# Antibody side-chain changes at the surface of a Chitinophagaceae four-helix bundle protein

The site on this four-helix bundle protein from Chitinophagaceae mixes acidic, basic and hydrophobic side chains on its helices. A binder must cover the hydrophobic groups while giving nearby charges partners that compensate for displaced water. All structures and binding outcomes here are computed, not measured.

Target sequence: MFLKLNHQKLDVYDASQRLVFECYKLCKSLPPEERFGMISQVRRAALSIHLNISEGASRKSQTERKRYYEIARGSIVELDASLDVANSLNYIRKEDISDLGKAIIRCFQILSGLMR

Starting antibody Fv: VH: EVQLQQSGPELVQPGASVKISCKTSGYIFPILRPHWVKQSHGKSLEWIGGIIPRNGETSYKQSFKDKATLTVDKSSSTAYMELNSLTSEDSAVYYCATIQFLYWGQGTLVTVSA VL: DILLTQSPAILSVSPGERVSFSCRASQSVNDNLHWFQQRINGSPRLLIEYASSSLSGIPSRFSGSGSGTDFTLTINSVESEDIADYYCQQTYSLPATFGSGTKLEIK

The predicted pose of the binder on its target:
């Protein structure tokens, strides 16, 4: 009743893909001097989220899937914290990254549901 | 900017097959998930399926499992949909879309005529 | 499959009027309901995702509301460029499904 296996796998994949896209879009607005600093860190966190979701989705064992999904969720928290730093440095305003913020929340909610 | 460029219109005979392309530019193709959507005359939209380019994993609406075949060519950043055994009911505009349907191709008109 | 019923089939309004589009799902889709605009000869354009989340670049006159089975897209003050077909879509359950659409006309 609560598990929709094929739907949930595809929905989390699409949500993580959207999150990576929004992160790369954000990085275009960051200053060039951050190319090897914050830009690199945001892109690394975004790809970690997507790759761990993709790896989890390919596993037959629910225990193994949950392990990868947990790693992905932790990377979302790391990403969110990086955005706090970007905001504190006045690189971004919260209202200018609302699409990214929504993608973060959605991906976090879906992963949390899949790990129950 | 992300762009999805589809192949041009097709006029085909009943019983034939057609292969529609959707080329992605402006983003990383291997992590995209192209979706395909049929729009019949009279403006209904119908999801056909999607494919994950990284591993080739496909999902289809049940009614399209024997009609459509989704493939990708990662080297050219192109997704393909092949429609087989065409009938007049397959005449439609076919779209590709990606990134949670945020970006759409321009559509490909397929006309099946006797 | 989850059936989405849009009503009415055609809305005919004057410029500046407030208009609302209705979408009813045959079962709960939580907030996994999205709204698209399609102008004549154009591709669908995502306006609202997850029932009420507006995309950047979408005019503020567009808003969405609802959850579960009953959803509404609202244009606060219709402009001539809003002449289009409007579709709801659910992604709660595979297969993803669309409503039959509502055509917006300007008197």

The prefixes H: and L: mark the binder's heavy and light chains, and unprefixed residues belong to the target. Numbering is sequential along each chain and follows no antibody scheme. Each mutant is compared with its parent, the best design so far.

In the starting complex, the heavy chain lies against Y13, Q17, F21 and Y24. Salt bridges join H:R33 to D14, L:E49 to R18 and L:D31 to R106.

## 1. L:Q27E

With L:Q27E, the binder is expected to bind about as tightly as the parent. The CDR-L1 glutamine only grazes K4. Glutamate could in principle pair with that lysine, but it makes no lasting target contact, and the change is not kept.

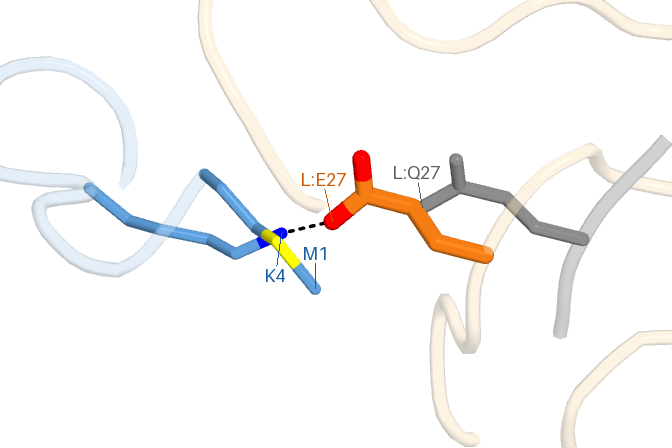
L:Q27E is shown near target M1 and K4, with the old side chain in gray, the new one in orange and target residues in blue. In every panel, a dashed line is a polar contact in that particular model; the text follows the consensus of the predictions, so the two can differ.

## 2. H:R33E and L:S93D

The H:R33E, L:S93D mutant looks like a far worse binder than the parent in the prediction, and is discarded. In CDR-H1, H:R33 rests on L10 and Y13, forms a salt bridge with D14 and makes a backbone hydrogen bond to Q17. L:S93 in CDR-L3 merely brushes K4 and H7.

The mutant cannot be placed reliably on the target, so its contacts are unknown. Repulsion between the new glutamate and D14 is a likely cause, although neither change is tested alone.

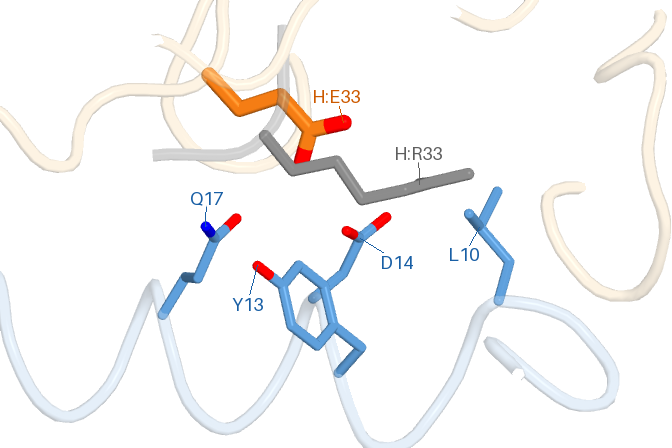
H:R33E is shown with target L10, Y13, D14 and Q17.

## 3. H:P53A and L:N32Y

With H:P53A and L:N32Y, the modelled complex seems more tightly bound, and both changes enter the parent. Neither proline nor alanine at H:53, in CDR-H2, holds a target contact. In CDR-L1, the asparagine also lacks one, whereas the longer tyrosine packs against D11.

The added surface may explain the gain. However, replacing proline can also free a loop's backbone, and the two effects cannot be separated.

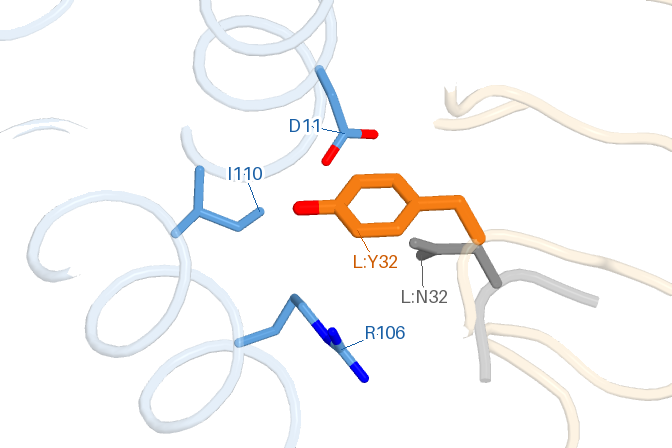
L:N32Y is shown with target D11, R106 and I110.

## 4. L:S52T

Our model estimates that L:S52T leaves binding essentially unchanged, so the parent stands. Neither serine nor threonine at this CDR-L2 position engages the target. Elsewhere, the backbone hydrogen bond from L:Y92 to H7 disappears without evident cost.

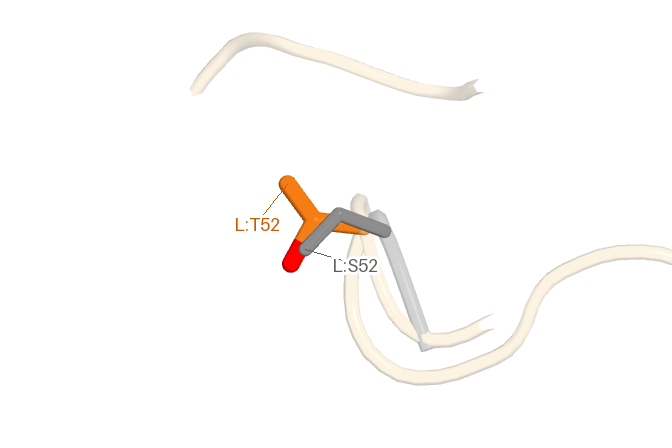
L:S52T is shown with no target residue close enough to draw.

## 5. H:P30N and L:N30S

With H:P30N and L:N30S, the binder is expected to bind much as the parent does, and neither change is kept. These CDR-H1 and CDR-L1 positions have no persistent target contact before or after. L:Y92 loses both its hydrogen bond and its packing with H7, which suggests that this contact contributes little.

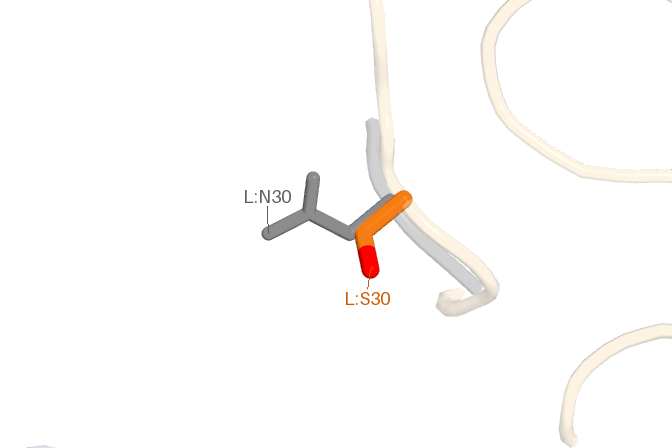
L:N30S is shown with no target residue within drawing range.

## 6. H:I52L

The modelled H:I52L mutant looks like neither a better nor a worse binder than the parent. The CDR-H2 isoleucine packs against Y13, while leucine, equal in size but branched differently, does not maintain that contact. This packing therefore appears dispensable, although the parent retains isoleucine.

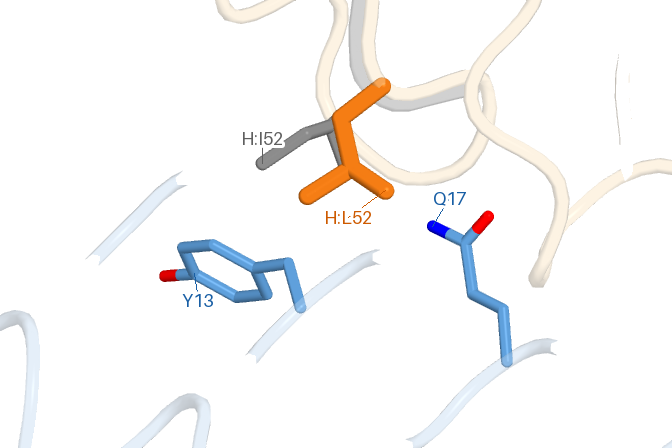
H:I52L is shown with target Y13 and Q17.

## 7. H:P34F

With H:P34F, the predicted complex seems more tightly bound, and the mutant becomes the parent. Neither residue at this CDR-H1 position makes a steady target contact, but the neighbors rearrange. H:Y27 gains packing with K28 and H:I28 with F21, while a backbone hydrogen bond to Q17 passes from H:I31 to H:R33. H:Y27 loses its hydrogen bond to the F21 backbone, and L:Y92 its bond to H7.

The benefit is probably indirect. Phenylalanine restores a backbone NH and adds hydrophobic bulk, which may seat the loop better against the helix.

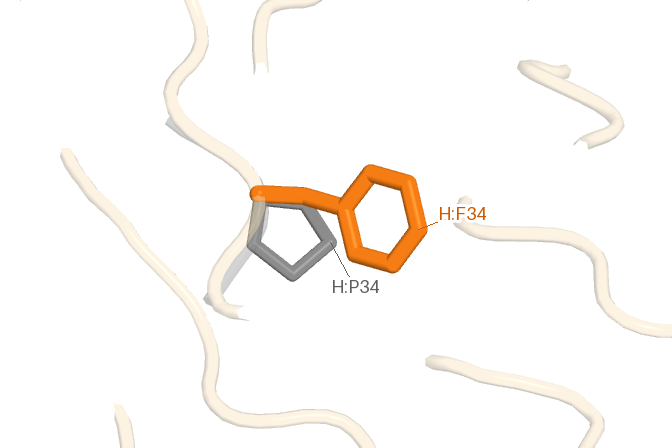
H:P34F is shown with no target residue near enough to include.

## 8. L:S52T

Our model estimates that L:S52T, now on the parent carrying H:P34F, again has no appreciable effect on binding. The position still holds no target contact, so threonine's extra methyl group has no evident partner. Serine stays.

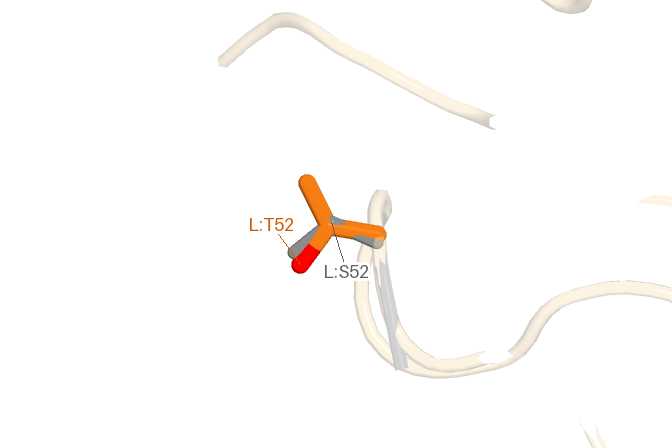
L:S52T is shown with no target residue close enough to appear.

## 9. L:Y92T

With L:Y92T, the binder is expected to bind about as tightly as before, and the change is not adopted. In this parent the CDR-L3 tyrosine has no stable target contact, and threonine adds none. The aromatic ring appears unnecessary here.

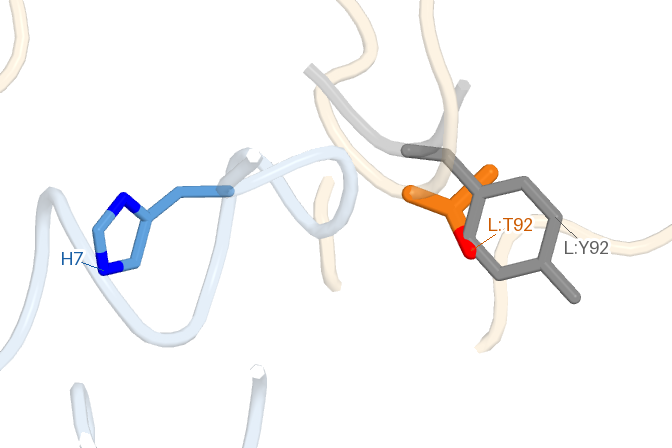
L:Y92T is shown near target H7.

## 10. H:H35K

The H:H35K mutant is predicted to be a better binder than the parent and replaces it. The CDR-H1 histidine hydrogen-bonds to D14, whereas lysine forms a salt bridge with it. Histidine is mostly uncharged at neutral pH, so a full positive charge alongside H:R33 plausibly suits this carboxylate better.

The light chain also adjusts. L:Y32 takes over from L:Y50 in hydrogen-bonding to D11, L:Y92 regains its backbone bond to H7, and L:L94 shifts from L10 to H7.

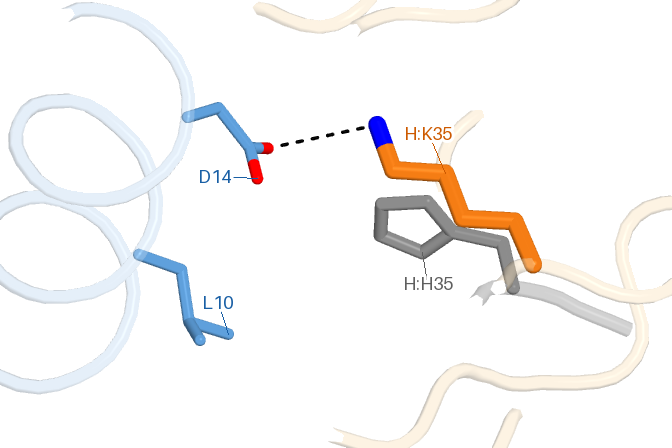
H:H35K is shown with target L10 and D14.

## 11. H:P30M and H:L102W

With H:P30M and H:L102W, the modelled complex seems far more loosely bound, and both changes are dropped. Methionine at H:30 only skims Y13, as proline does. In CDR-H3, tryptophan packs against R18 and F21, the same partners as leucine.

Around them, H:Y27 moves from Y24 onto F21 and hydrogen-bonds to the backbone of Q17 and F21. H:I28 loses F21, and H:R54 loses its hydrogen bond to target S54. The bulky indole may crowd the F21 region, but a contribution from methionine cannot be excluded.

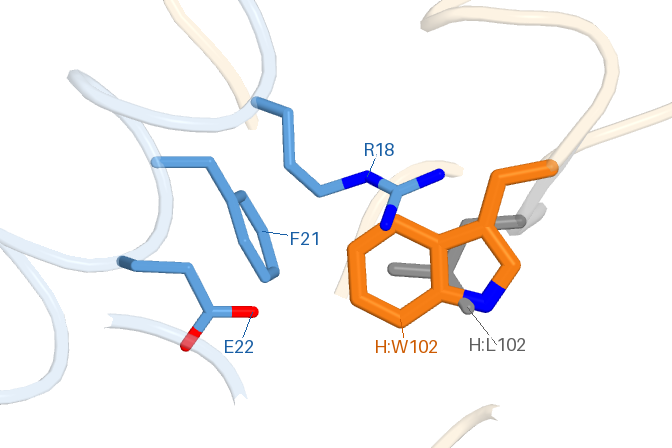
H:L102W is shown with target R18, F21 and E22.

## 12. H:L32H and L:D31R

Our model estimates that H:L32H with L:D31R greatly diminishes binding, so the parent is retained. At H:32 in CDR-H1, leucine and histidine both make only glancing contact with Y13 and Q17. In CDR-L1, arginine removes the salt bridge from L:D31 to R106 and finds no other partner. H:I28 also leaves F21, and the backbone bond to Q17 returns from H:R33 to H:I31.

Placing a positive charge near R106 is the simplest explanation, although histidine may also disturb its loop.

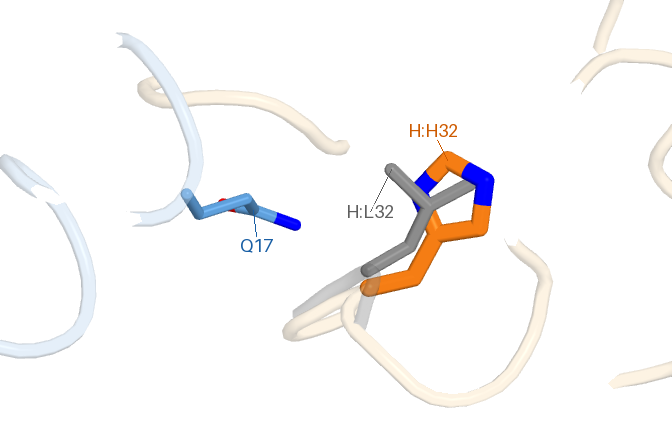
H:L32H is shown with target Q17.

## 13. H:I52F and L:S54Q

With H:I52F and L:S54Q, the binder is expected to bind less tightly, and neither change is carried forward. Phenylalanine keeps the packing with Y13 and extends it to L10. Glutamine in CDR-L2 preserves the backbone hydrogen bond to K102.

The losses lie elsewhere: H:I28 leaves F21, H:I31 no longer packs on Q17, and H:E57 loses its salt bridge with K9. Since the leucine isomer is tolerated at H:52, the larger ring may be displacing its neighbors, but the glutamine could also be responsible.

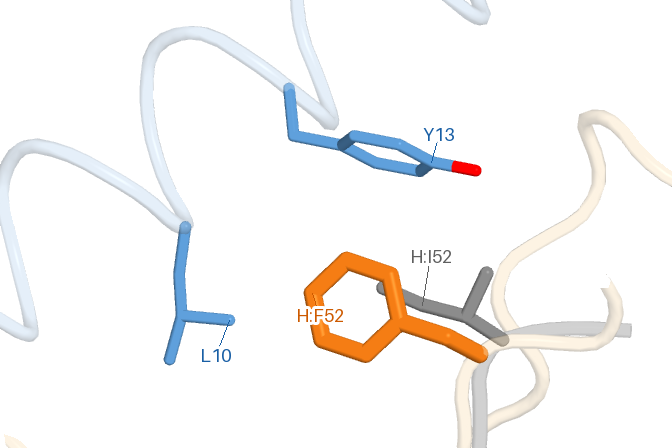
H:I52F is shown with target L10 and Y13.

## 14. H:I99F

The H:I99F mutant looks like a far worse binder than the parent when modelled, and is set aside. The CDR-H3 isoleucine packs against Q17, R18 and F21. Phenylalanine keeps these partners and adds backbone hydrogen bonds to Q17 and R18.

However, H:I28 loses Y24, H:R33 its backbone bond to Q17, and H:E57 its salt bridge with K9. The ring is probably too large for this central position and shifts the surrounding loops.

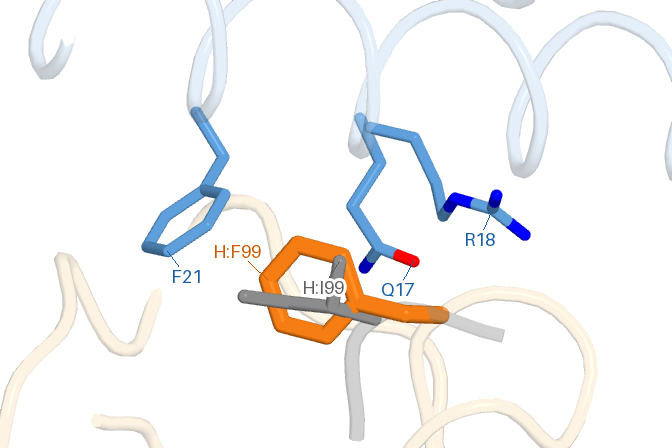
H:I99F is shown with target Q17, R18 and F21.

## 15. H:R54D

With H:R54D, the predicted complex seems about as tightly bound, and the parent stands. The CDR-H2 arginine hydrogen-bonds to target S54, which the shorter aspartate does not engage. H:Y27 replaces H:I28 against F21 and hydrogen-bonds to the backbone of V20 and F21. Either the S54 bond matters little or these gains offset its loss.

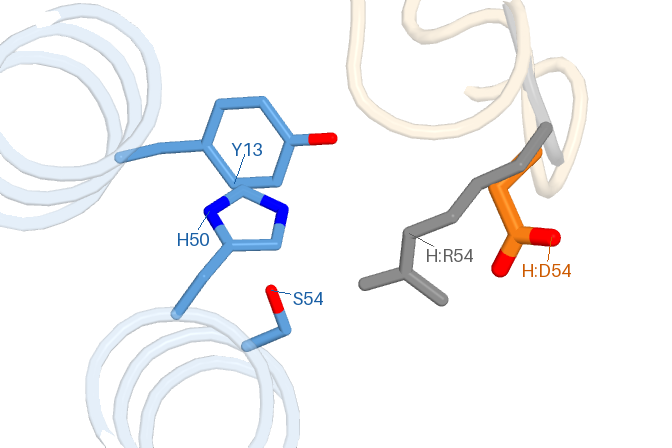
H:R54D is shown with target Y13, H50 and S54.

## What the predictions favor at this site

The best design is the mutant from section 10, which carries H:P34F, H:H35K, H:P53A and L:N32Y. It is predicted to bind far better than the starting antibody, and its interface is modelled with confidence.

Final Fv: VH: EVQLQQSGPELVQPGASVKISCKTSGYIFPILRFKWVKQSHGKSLEWIGGIIARNGETSYKQSFKDKATLTVDKSSSTAYMELNSLTSEDSAVYYCATIQFLYWGQGTLVTVSA VL: DILLTQSPAILSVSPGERVSFSCRASQSVNDYLHWFQQRINGSPRLLIEYASSSLSGIPSRFSGSGSGTDFTLTINSVESEDIADYYCQQTYSLPATFGSGTKLEIK

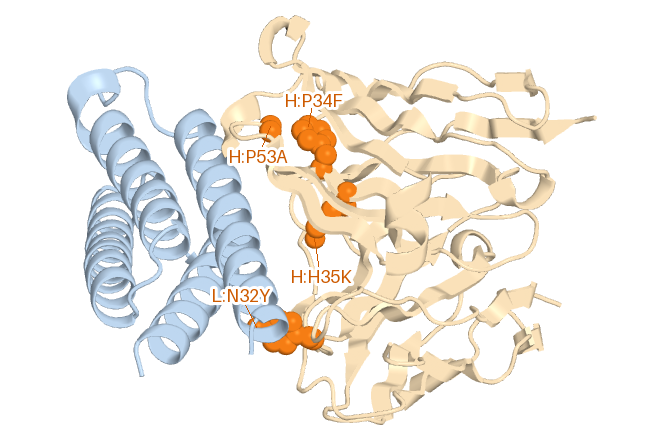
The final complex is shown with the target in pale blue, the binder in pale orange and side chains that differ from the start as orange spheres.

The predictions favor positive side chains facing D14, supplied by H:R33 and H:K35, and acidic ones facing the target's bases, notably L:D31 at R106. Both mutants that reverse the charge at H:33 or L:31 fare far worse, though each carries a second change. L:E49 at R18 and H:E57 at K9 follow the same pairing but are untested.

The patch formed by Q17, R18 and F21 appears to suit moderate-sized aliphatic side chains at H:99 and H:102, with H:Y27 and H:I28 covering the adjoining F21 and Y24 surface. Phenylalanine is favored at H:34, apparently as loop support. Tyrosine at L:32 beside D11 is also favored, though only tested together with H:P53A. The changes tried at L:27, L:52, L:92 and H:54 make little difference.

Besides like charges facing D14 or R106, the main thing to avoid is extra bulk where the heavy chain already packs against the target. The evidence is clearest for phenylalanine at H:99 and only suggestive at H:102 and H:52, but in each case the larger residue keeps or adds local contacts while predicted binding falls.